# Side-chain replacements in a nanobody against a putative pterin-4-alpha-carbinolamine dehydratase

The target is a bacterial protein annotated as a putative pterin-4-alpha-carbinolamine dehydratase. The site considered here combines a strand, the loop and helix that follow it, and the end of the C-terminal helix.

Target sequence: MEKLRKEEAQDLIKRLKNWKLQDEQISAQWQFTDFTEAMVFINKVAILAERHGHHPEIFNVYNRVRLTLTTHDAGGLTQKDFDLAMAIDELLS

The binder is a nanobody (VHH) of 115 residues, numbered sequentially along the chain rather than by an antibody scheme.

Starting sequence: QLQLVESGGGLVQAGGSMRLSCAASRNVFHFSVGWHRQAPGKQRELVAKIVLDVPIYADSVKGRFTISRDNTKNTVYLQMNSLKVEDTAVYYCAASKPGSTRSYWGQGTQVTVSS

Predicted structure:
């Protein structure tokens, strides 16, 4: 999987709903009603990640969740990062 | 705007069953949708909710109540079995978009369980 050009990543981020592009990664943050709802979301993300063969960094405190995507082997963003981010957005649409 | 309308409440004898319905004015497929109740003089409490297709129940109703939904009808159901006098309350349908703390509420439907 080849690293995306800066212009390509900037175009793809526009198709995402809640993600920000910075420092060769994309990230998004959500606040849920409680810890249980946050954990349900995280587990749904885990299932998507396994299907995609691509996994986010997951940060959680109580009802807050932050996901970060990058492709370490490519040294930056690839289409895999954006494909998974789009699937995650679909969970919440 | 999302509007929620509850129906199916009424009077029932202890040990009986009742099914509540919550009709949504639009698709709530990805919403967290559920039921709360408030007895006179008490705080409103969670009864059951569906979060991303996962049902969650209050301990007081586990094994007796079942929450479900029909996305083709934008309707959420609460099947209440083995009803107790303590289940007497106004039951409210509530929904929230995932990743948000804002909630939409119905006007409620009265459930009265007589001994």
């Amino acid at each position: 999987m080849e690293k995306l050009r800066k212009e390509e990543a900037q175009d793809l981020i526009k198709r995402l709903k809640n993600w920000k592009l910075q420092d060769e990664q994309i990230s998004a943050q959500w606040q849920f009603t409680d810890f249980t709802e946050a954990m349900v979301f995280i587990n749904k993300v885990a299932i998507l990640a396994e299907r995609h063969g691509h996994h986010p960094e997951i940060f959680n405190v109580y009802n807050r969740v932050r996901l970060t995507l990058t492709t370490h082997d490519a040294g930056g963003l690839t289409q895999k990062d954006f494909d998974l981010a789009m699937a995650i957005d679909e969970l919440l649409s | 705007q999302l509007q929620l309308v509850e129906s199916g409440g009424g009077l029932v004898q202890a040990g009986g069953s009742m099914r509540l319905s919550c009709a949504a004015s639009r698709n709530v497929f990805h919403f967290s949708v559920g039921w709360h109740r408030q007895a006179p003089g008490k705080q409103r409490e969670l009864v059951a909710k569906i979060v991303l297709d996962v049902p969650i129940y209050a301990d007081s109703v586990k094994g007796r109540f079942t929450i479900s939904r029909d996305n083709t009808k934008n309707t959420v159901y609460l099947q209440m079995n083995s009803l107790k006098v303590e289940d007497t309350a106004v039951y409210y349908c509530a929904a929230s978009k995932p990743g948000s703390t804002r909630s939409y509420w119905g006007q409620g439907t009265q459930v009265t369980v007589s001994s």

All structures and outcomes are computational predictions, and none has been tested by experiment.

At the start, the binder's CDR2 lies against a target helix: V51, L52, V54 and I56 together cover target T36, E37, V40, F41 and K44, while K49 forms salt bridges with target D34 and E37. In CDR1, S32 hydrogen-bonds to target E37 and H30 to the backbone of target S93. T101 in CDR3 rests on target Q31. Each step is compared with its parent, the best design up to that point.

## Step 1: T101H

With histidine in place of T101 in CDR3, the design ranks lower, and the parent is kept. The threonine lies against target Q31, whereas the variant cannot be placed on the target with confidence. The imidazole ring may fit poorly beside the target strand, but there are no reliable contacts to confirm this.

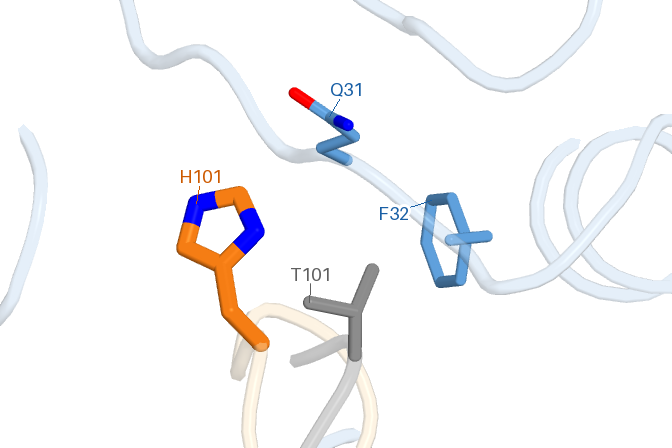
T101H beside target Q31 and F32, with the old side chain in gray, the new one in orange and target residues in blue. In every panel, a dashed line is a polar contact in that particular model; the text follows the consensus of the predictions, so the two can differ.

## Step 2: P98F

The CDR3 replacement P98F weakens predicted binding and is dropped. P98 only grazes target F32 and L92, so a larger nonpolar group might seem to suit it, yet the variant has no dependable bound arrangement. The aromatic ring may be too bulky or too rigid for the space.

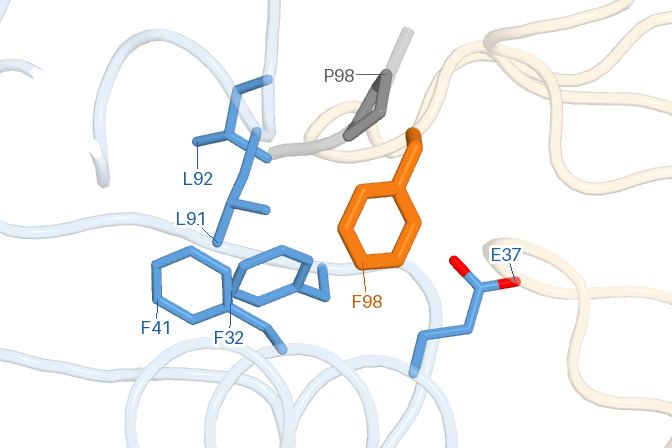
P98F with target F32, E37, F41, L91 and L92.

## Step 3: I56V

Shortening I56 in CDR2 to valine makes the design rank far lower, so isoleucine stays. In the parent it sits against target T36; with one carbon fewer, the binder's position becomes uncertain. Valine retains the branching and nonpolar character, which suggests that reach matters here.

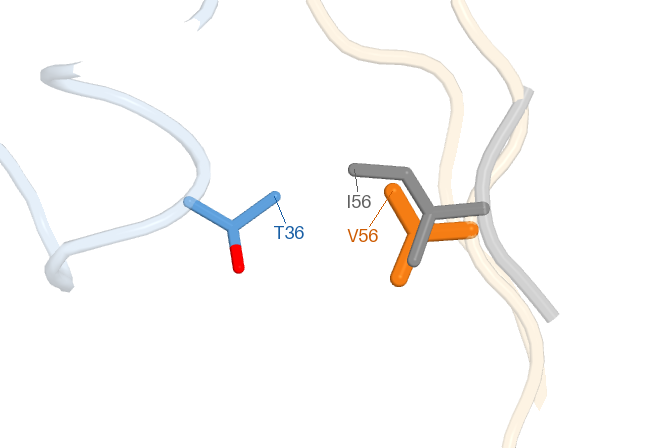
I56V next to target T36.

## Step 4: T101P

Proline at binder position 101 ranks higher, and this variant becomes the parent. Both threonine and proline lie against target Q31, so the contacts alone do not explain the gain. Proline restricts its own backbone, and one plausible reading is that it holds CDR3 in a shape suited to the target strand.

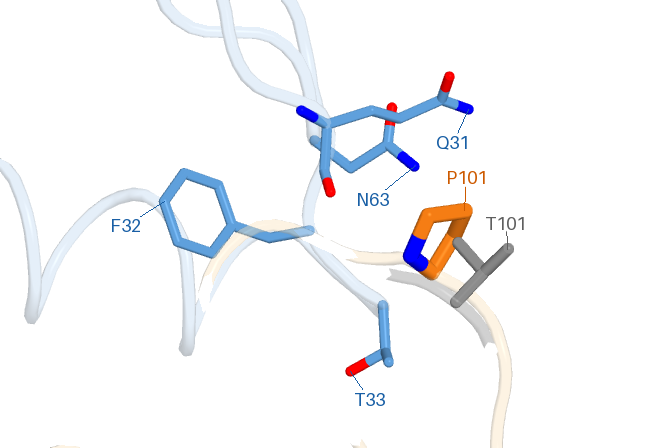
T101P with target Q31, F32, T33 and N63.

## Step 5: P101Q

Predicted binding is far weaker when the binder's P101 becomes glutamine, and proline is retained. The parent's contact with target Q31 gives way to a complex too uncertain to interpret. Glutamine offers hydrogen-bonding groups, but its long, flexible side chain probably cannot substitute for a compact ring that constrains the loop.

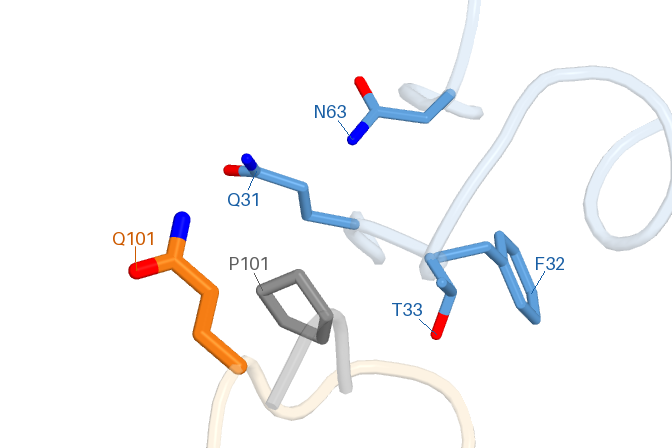
P101Q with target Q31, F32, T33 and N63.

## Step 6: S32G

The CDR1 replacement S32G ranks far lower and is set aside. The serine hydroxyl hydrogen-bonds to target E37, a carboxylate that binder K49 also engages. Glycine has no side chain to make that bond, and the variant finds no convincing placement. Both the missing hydroxyl and a looser backbone could contribute.

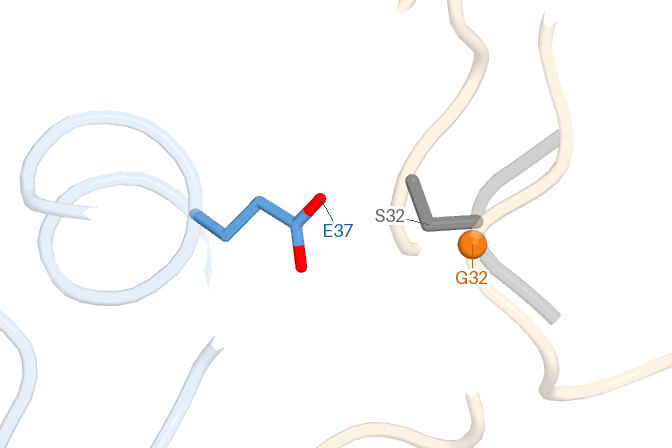
S32G next to target E37.

## Step 7: H30K + V54T

Together, H30K in CDR1 and V54T in CDR2 leave predicted binding about the same, and neither is carried forward. H30 touches target S93 and bonds to its backbone, while lysine reaches the backbone of target E90, L91 and S93. An amino group suits the exposed carbonyls at the end of a helix.

Meanwhile, the packing of V54 on target V40 fades to a glancing contact of threonine with V40 and K44, and binder L52 gains contact with target L92. A gain at one position may offset a loss at the other, or both replacements may be neutral.

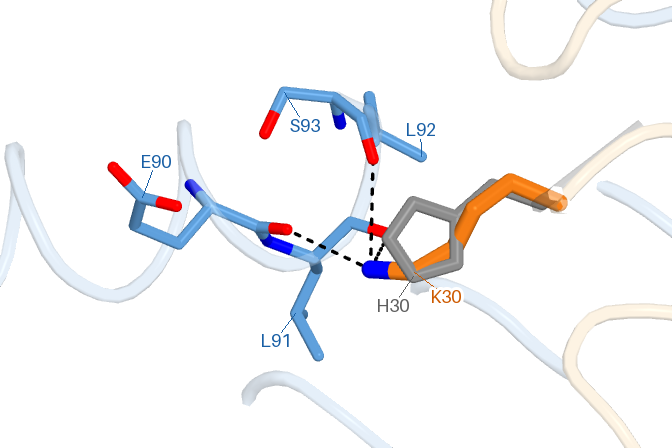
H30K with target E90, L91, L92 and S93.

## Step 8: S96H

Histidine at S96 in CDR3 gives much weaker predicted binding, leaving the parent unchanged. The serine lies just within reach of target T33 and E37, and the variant has no trustworthy position on the target. A ring here may crowd the polar contacts around E37, so a light contact need not mean spare room.

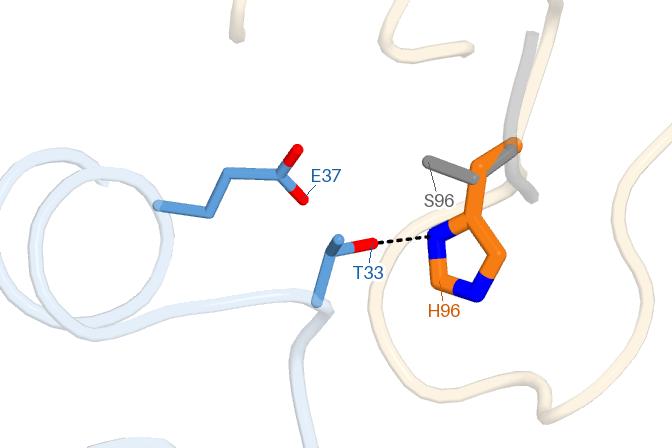
S96H beside target T33 and E37.

## Step 9: H30F

The design ranks far lower with phenylalanine at binder position 30, and histidine remains. H30 hydrogen-bonds to the backbone of target S93, whereas the variant yields no reliable complex. Phenylalanine keeps a flat ring but has no polar side-chain atoms. Since lysine is tolerated in step 7, albeit alongside V54T, hydrogen bonding seems more important here than aromaticity.

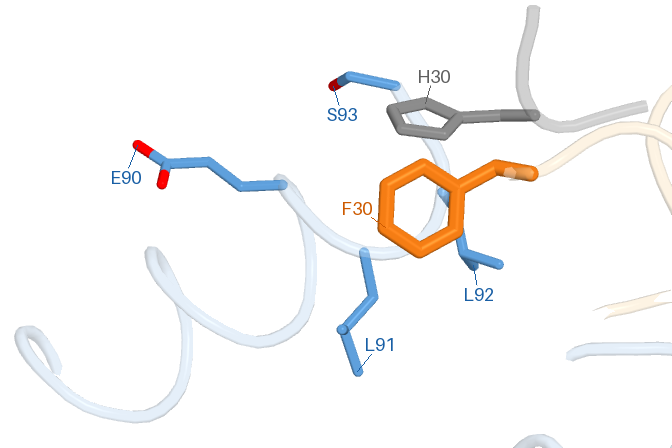
H30F with target E90, L91, L92 and S93.

## Step 10: P101A

Replacing the binder's P101 with alanine lowers the ranking, so the parent stands. Proline rests on target Q31, but alanine keeps no consistent contact with the target. Elsewhere, binder H30 gains a hydrogen bond to the backbone of target L91 and a contact with L92, and binder S96 bonds to target T33. These additions apparently do not make up for losing proline.

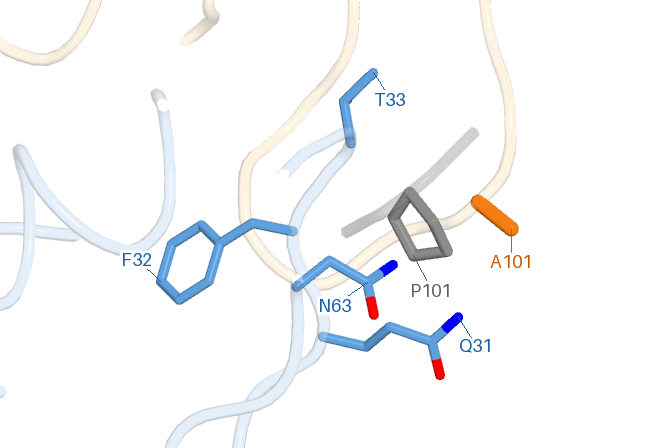
P101A with target Q31, F32, T33 and N63.

## Step 11: P101M

Methionine at the same position weakens predicted binding and is not adopted. Like proline, it lies against target Q31. Binder H30 also gains a bond to the backbone of target L91, and binder K49 gains packing against target E37. The contacts therefore do not explain the decline, which may instead reflect the loss of proline's backbone restraint.

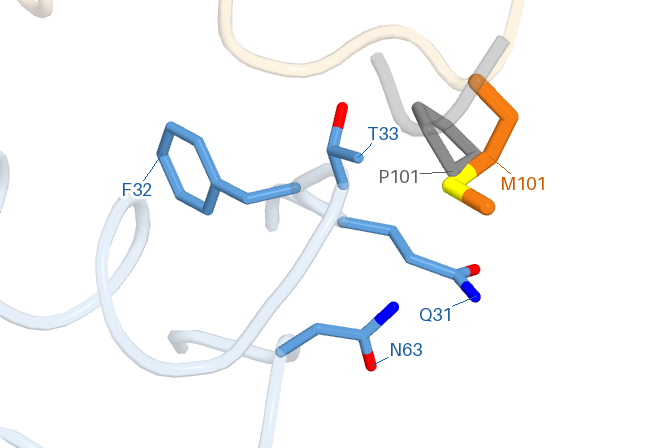
P101M with target Q31, F32, T33 and N63.

## Step 12: I56W

The CDR2 variant I56W ranks far lower and is discarded. In this parent, I56 only brushes target T36 and V40, and with tryptophan the binder cannot be positioned reliably. As the smaller valine also fares poorly, the position appears to accept a narrow range of sizes and shapes.

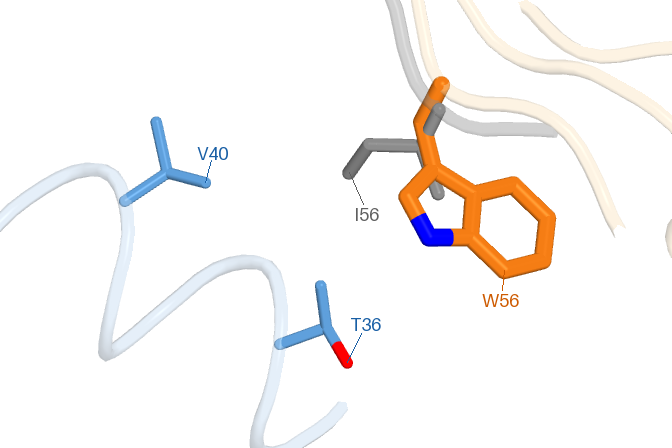
I56W laid onto the parent's pose, with target T36 and V40.

## Step 13: P101S

Serine in place of the binder's P101 ranks lower, and proline is again kept. The parent touches target Q31 through this residue, while the variant's binding mode is unresolved. Small, long, polar and nonpolar replacements all fall below proline, which points toward its ring geometry as the useful property.

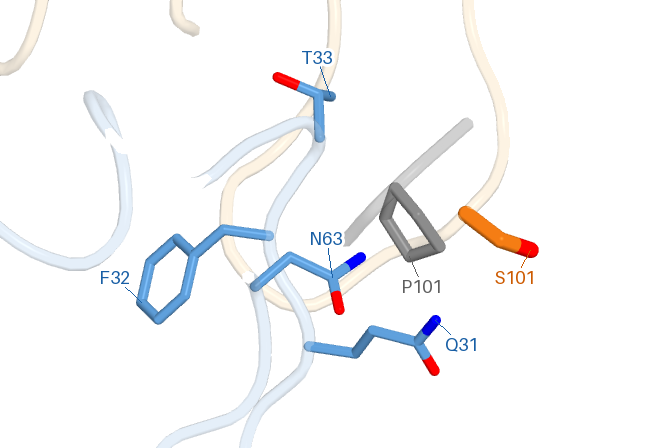
P101S laid onto the parent's pose, with target Q31, F32, T33 and N63.

## Step 14: L52W

Enlarging L52 in CDR2 to tryptophan makes predicted binding far stronger, and the new parent carries L52W + T101P. Leucine covers target V40, F41 and K44, and its backbone hydrogen-bonds to K44. Tryptophan keeps that packing and extends it to target L91 and L92, with a hydrogen bond to the L91 backbone in place of the one to K44.

Nearby, binder D53 gains a salt bridge with target K44. Binder H30 shifts its packing from target S93 to L91 and also bonds to the L91 backbone. The broad indole probably helps by spanning a largely nonpolar surface shared by the two helices, which leucine only partly covers.

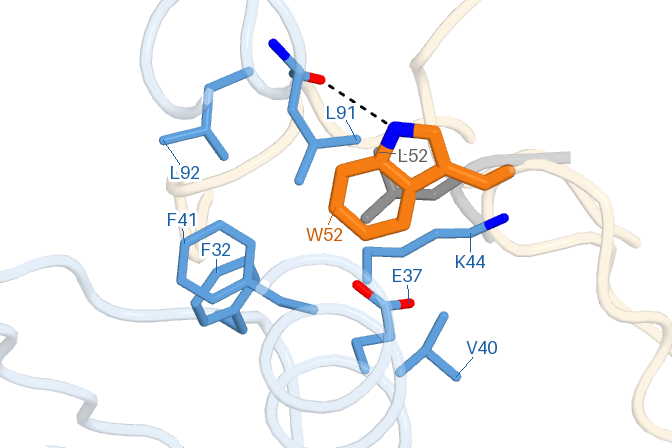
L52W with target F32, E37, V40, F41, K44, L91 and L92.

## Step 15: H30F

Repeated on the parent containing W52, H30F again ranks far lower and is dropped. Histidine now leans on target L91 and bonds to the backbone of L91 and S93; with phenylalanine, no credible complex emerges. The wider packing of W52 does not appear to remove the need for a polar partner at the target's C terminus.

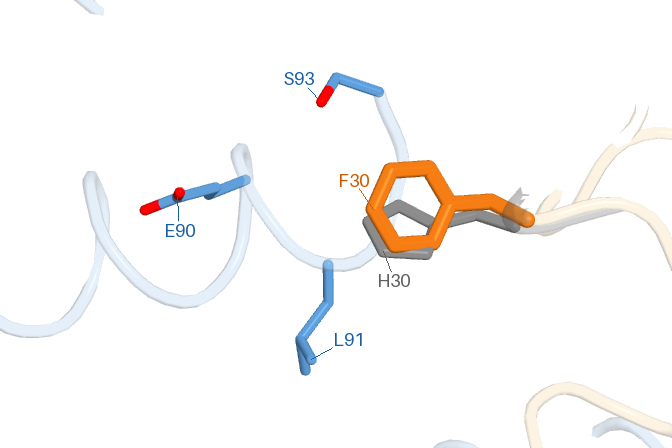
H30F with target E90, L91 and S93.

## Step 16: S32T + I56L

Combining S32T in CDR1 with I56L in CDR2 gives far weaker predicted binding, and neither is kept. Threonine touches target E37 but lacks the hydrogen bond that serine makes, while leucine meets target T36 as isoleucine does.

The effects extend to CDR3, where P101 loses contact with target Q31 and S100 loses its backbone-to-backbone hydrogen bond with that residue. New packing of binder H30 on target S93 and binder P98 on target F32 seems not to compensate. These conservative replacements may shift how the binder sits, although their separate contributions are unknown.

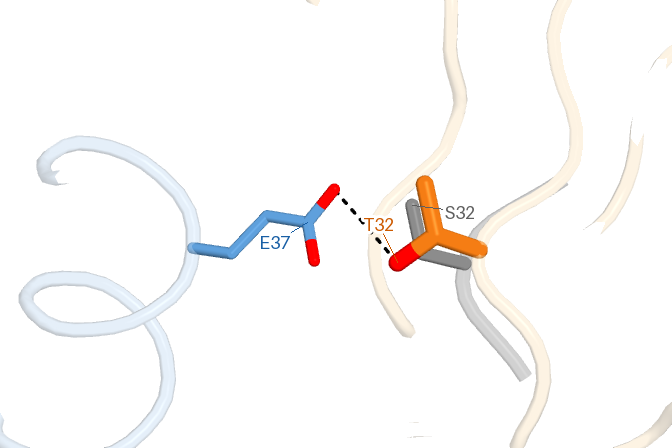
S32T next to target E37.

## Step 17: P98I + S103L

With P98I and S103L together in CDR3, the design ranks higher, and both are carried forward. Position 98 exchanges proline's contact with target L92 for isoleucine's with target F32. Leucine at 103 settles against target T33, which serine scarcely reaches.

Binder K49 gains a hydrogen bond to target T33, binder H30 moves its packing from target L91 back to S93, and W52 loses its bond to the target L91 backbone. Better nonpolar coverage of the target loop plausibly accounts for the gain, but neither replacement can be credited alone.

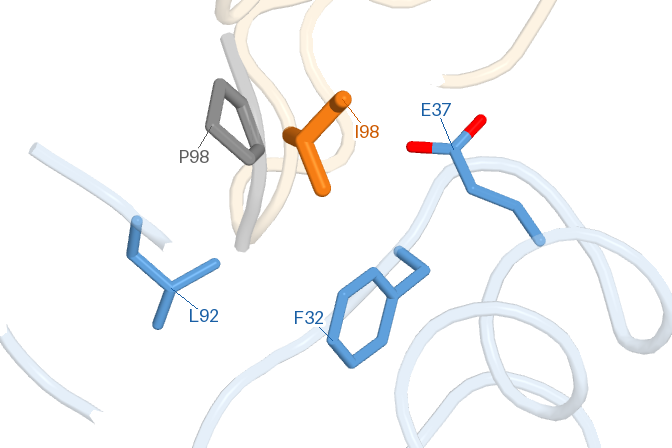
P98I with target F32, E37 and L92.

## The design with L52W + P98I + T101P + S103L

The best design overall carries L52W + P98I + T101P + S103L. It ranks far higher than the start, and its interface is predicted with confidence.

Final sequence: QLQLVESGGGLVQAGGSMRLSCAASRNVFHFSVGWHRQAPGKQRELVAKIVWDVPIYADSVKGRFTISRDNTKNTVYLQMNSLKVEDTAVYYCAASKIGSPRLYWGQGTQVTVSS

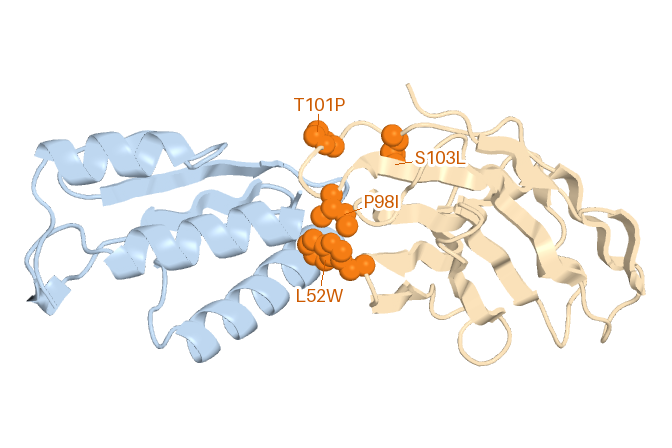
The whole final complex, with the target in pale blue, the binder in pale orange and the side chains that differ from the start as orange spheres.

## What the target wants from a binder

The predictions favor a large aromatic side chain at binder position 52, where tryptophan spans target V40, F41, K44, L91 and L92. Binder V51, V54 and I56 continue the packing along the helix. Isoleucine is preferred at 56, with both valine and tryptophan ranking far lower.

Around this nonpolar core, the favored designs supply well-placed polar groups. Binder S32 bonds to target E37, K49 engages target T33, D34 and E37, and D53 pairs with target K44. Position 30 appears to need a hydrogen-bonding side chain for the target's C-terminal backbone, either histidine or possibly lysine.

In CDR3, the predictions prefer proline at 101 against target Q31, next to the backbone hydrogen bond made by binder S100. The aliphatic pair I98 and L103 is favored over target F32 and T33. The changes to avoid are phenylalanine at 30 or 98, glycine at 32, histidine at 96, the combination S32T + I56L, and any of the tested alternatives to proline at 101.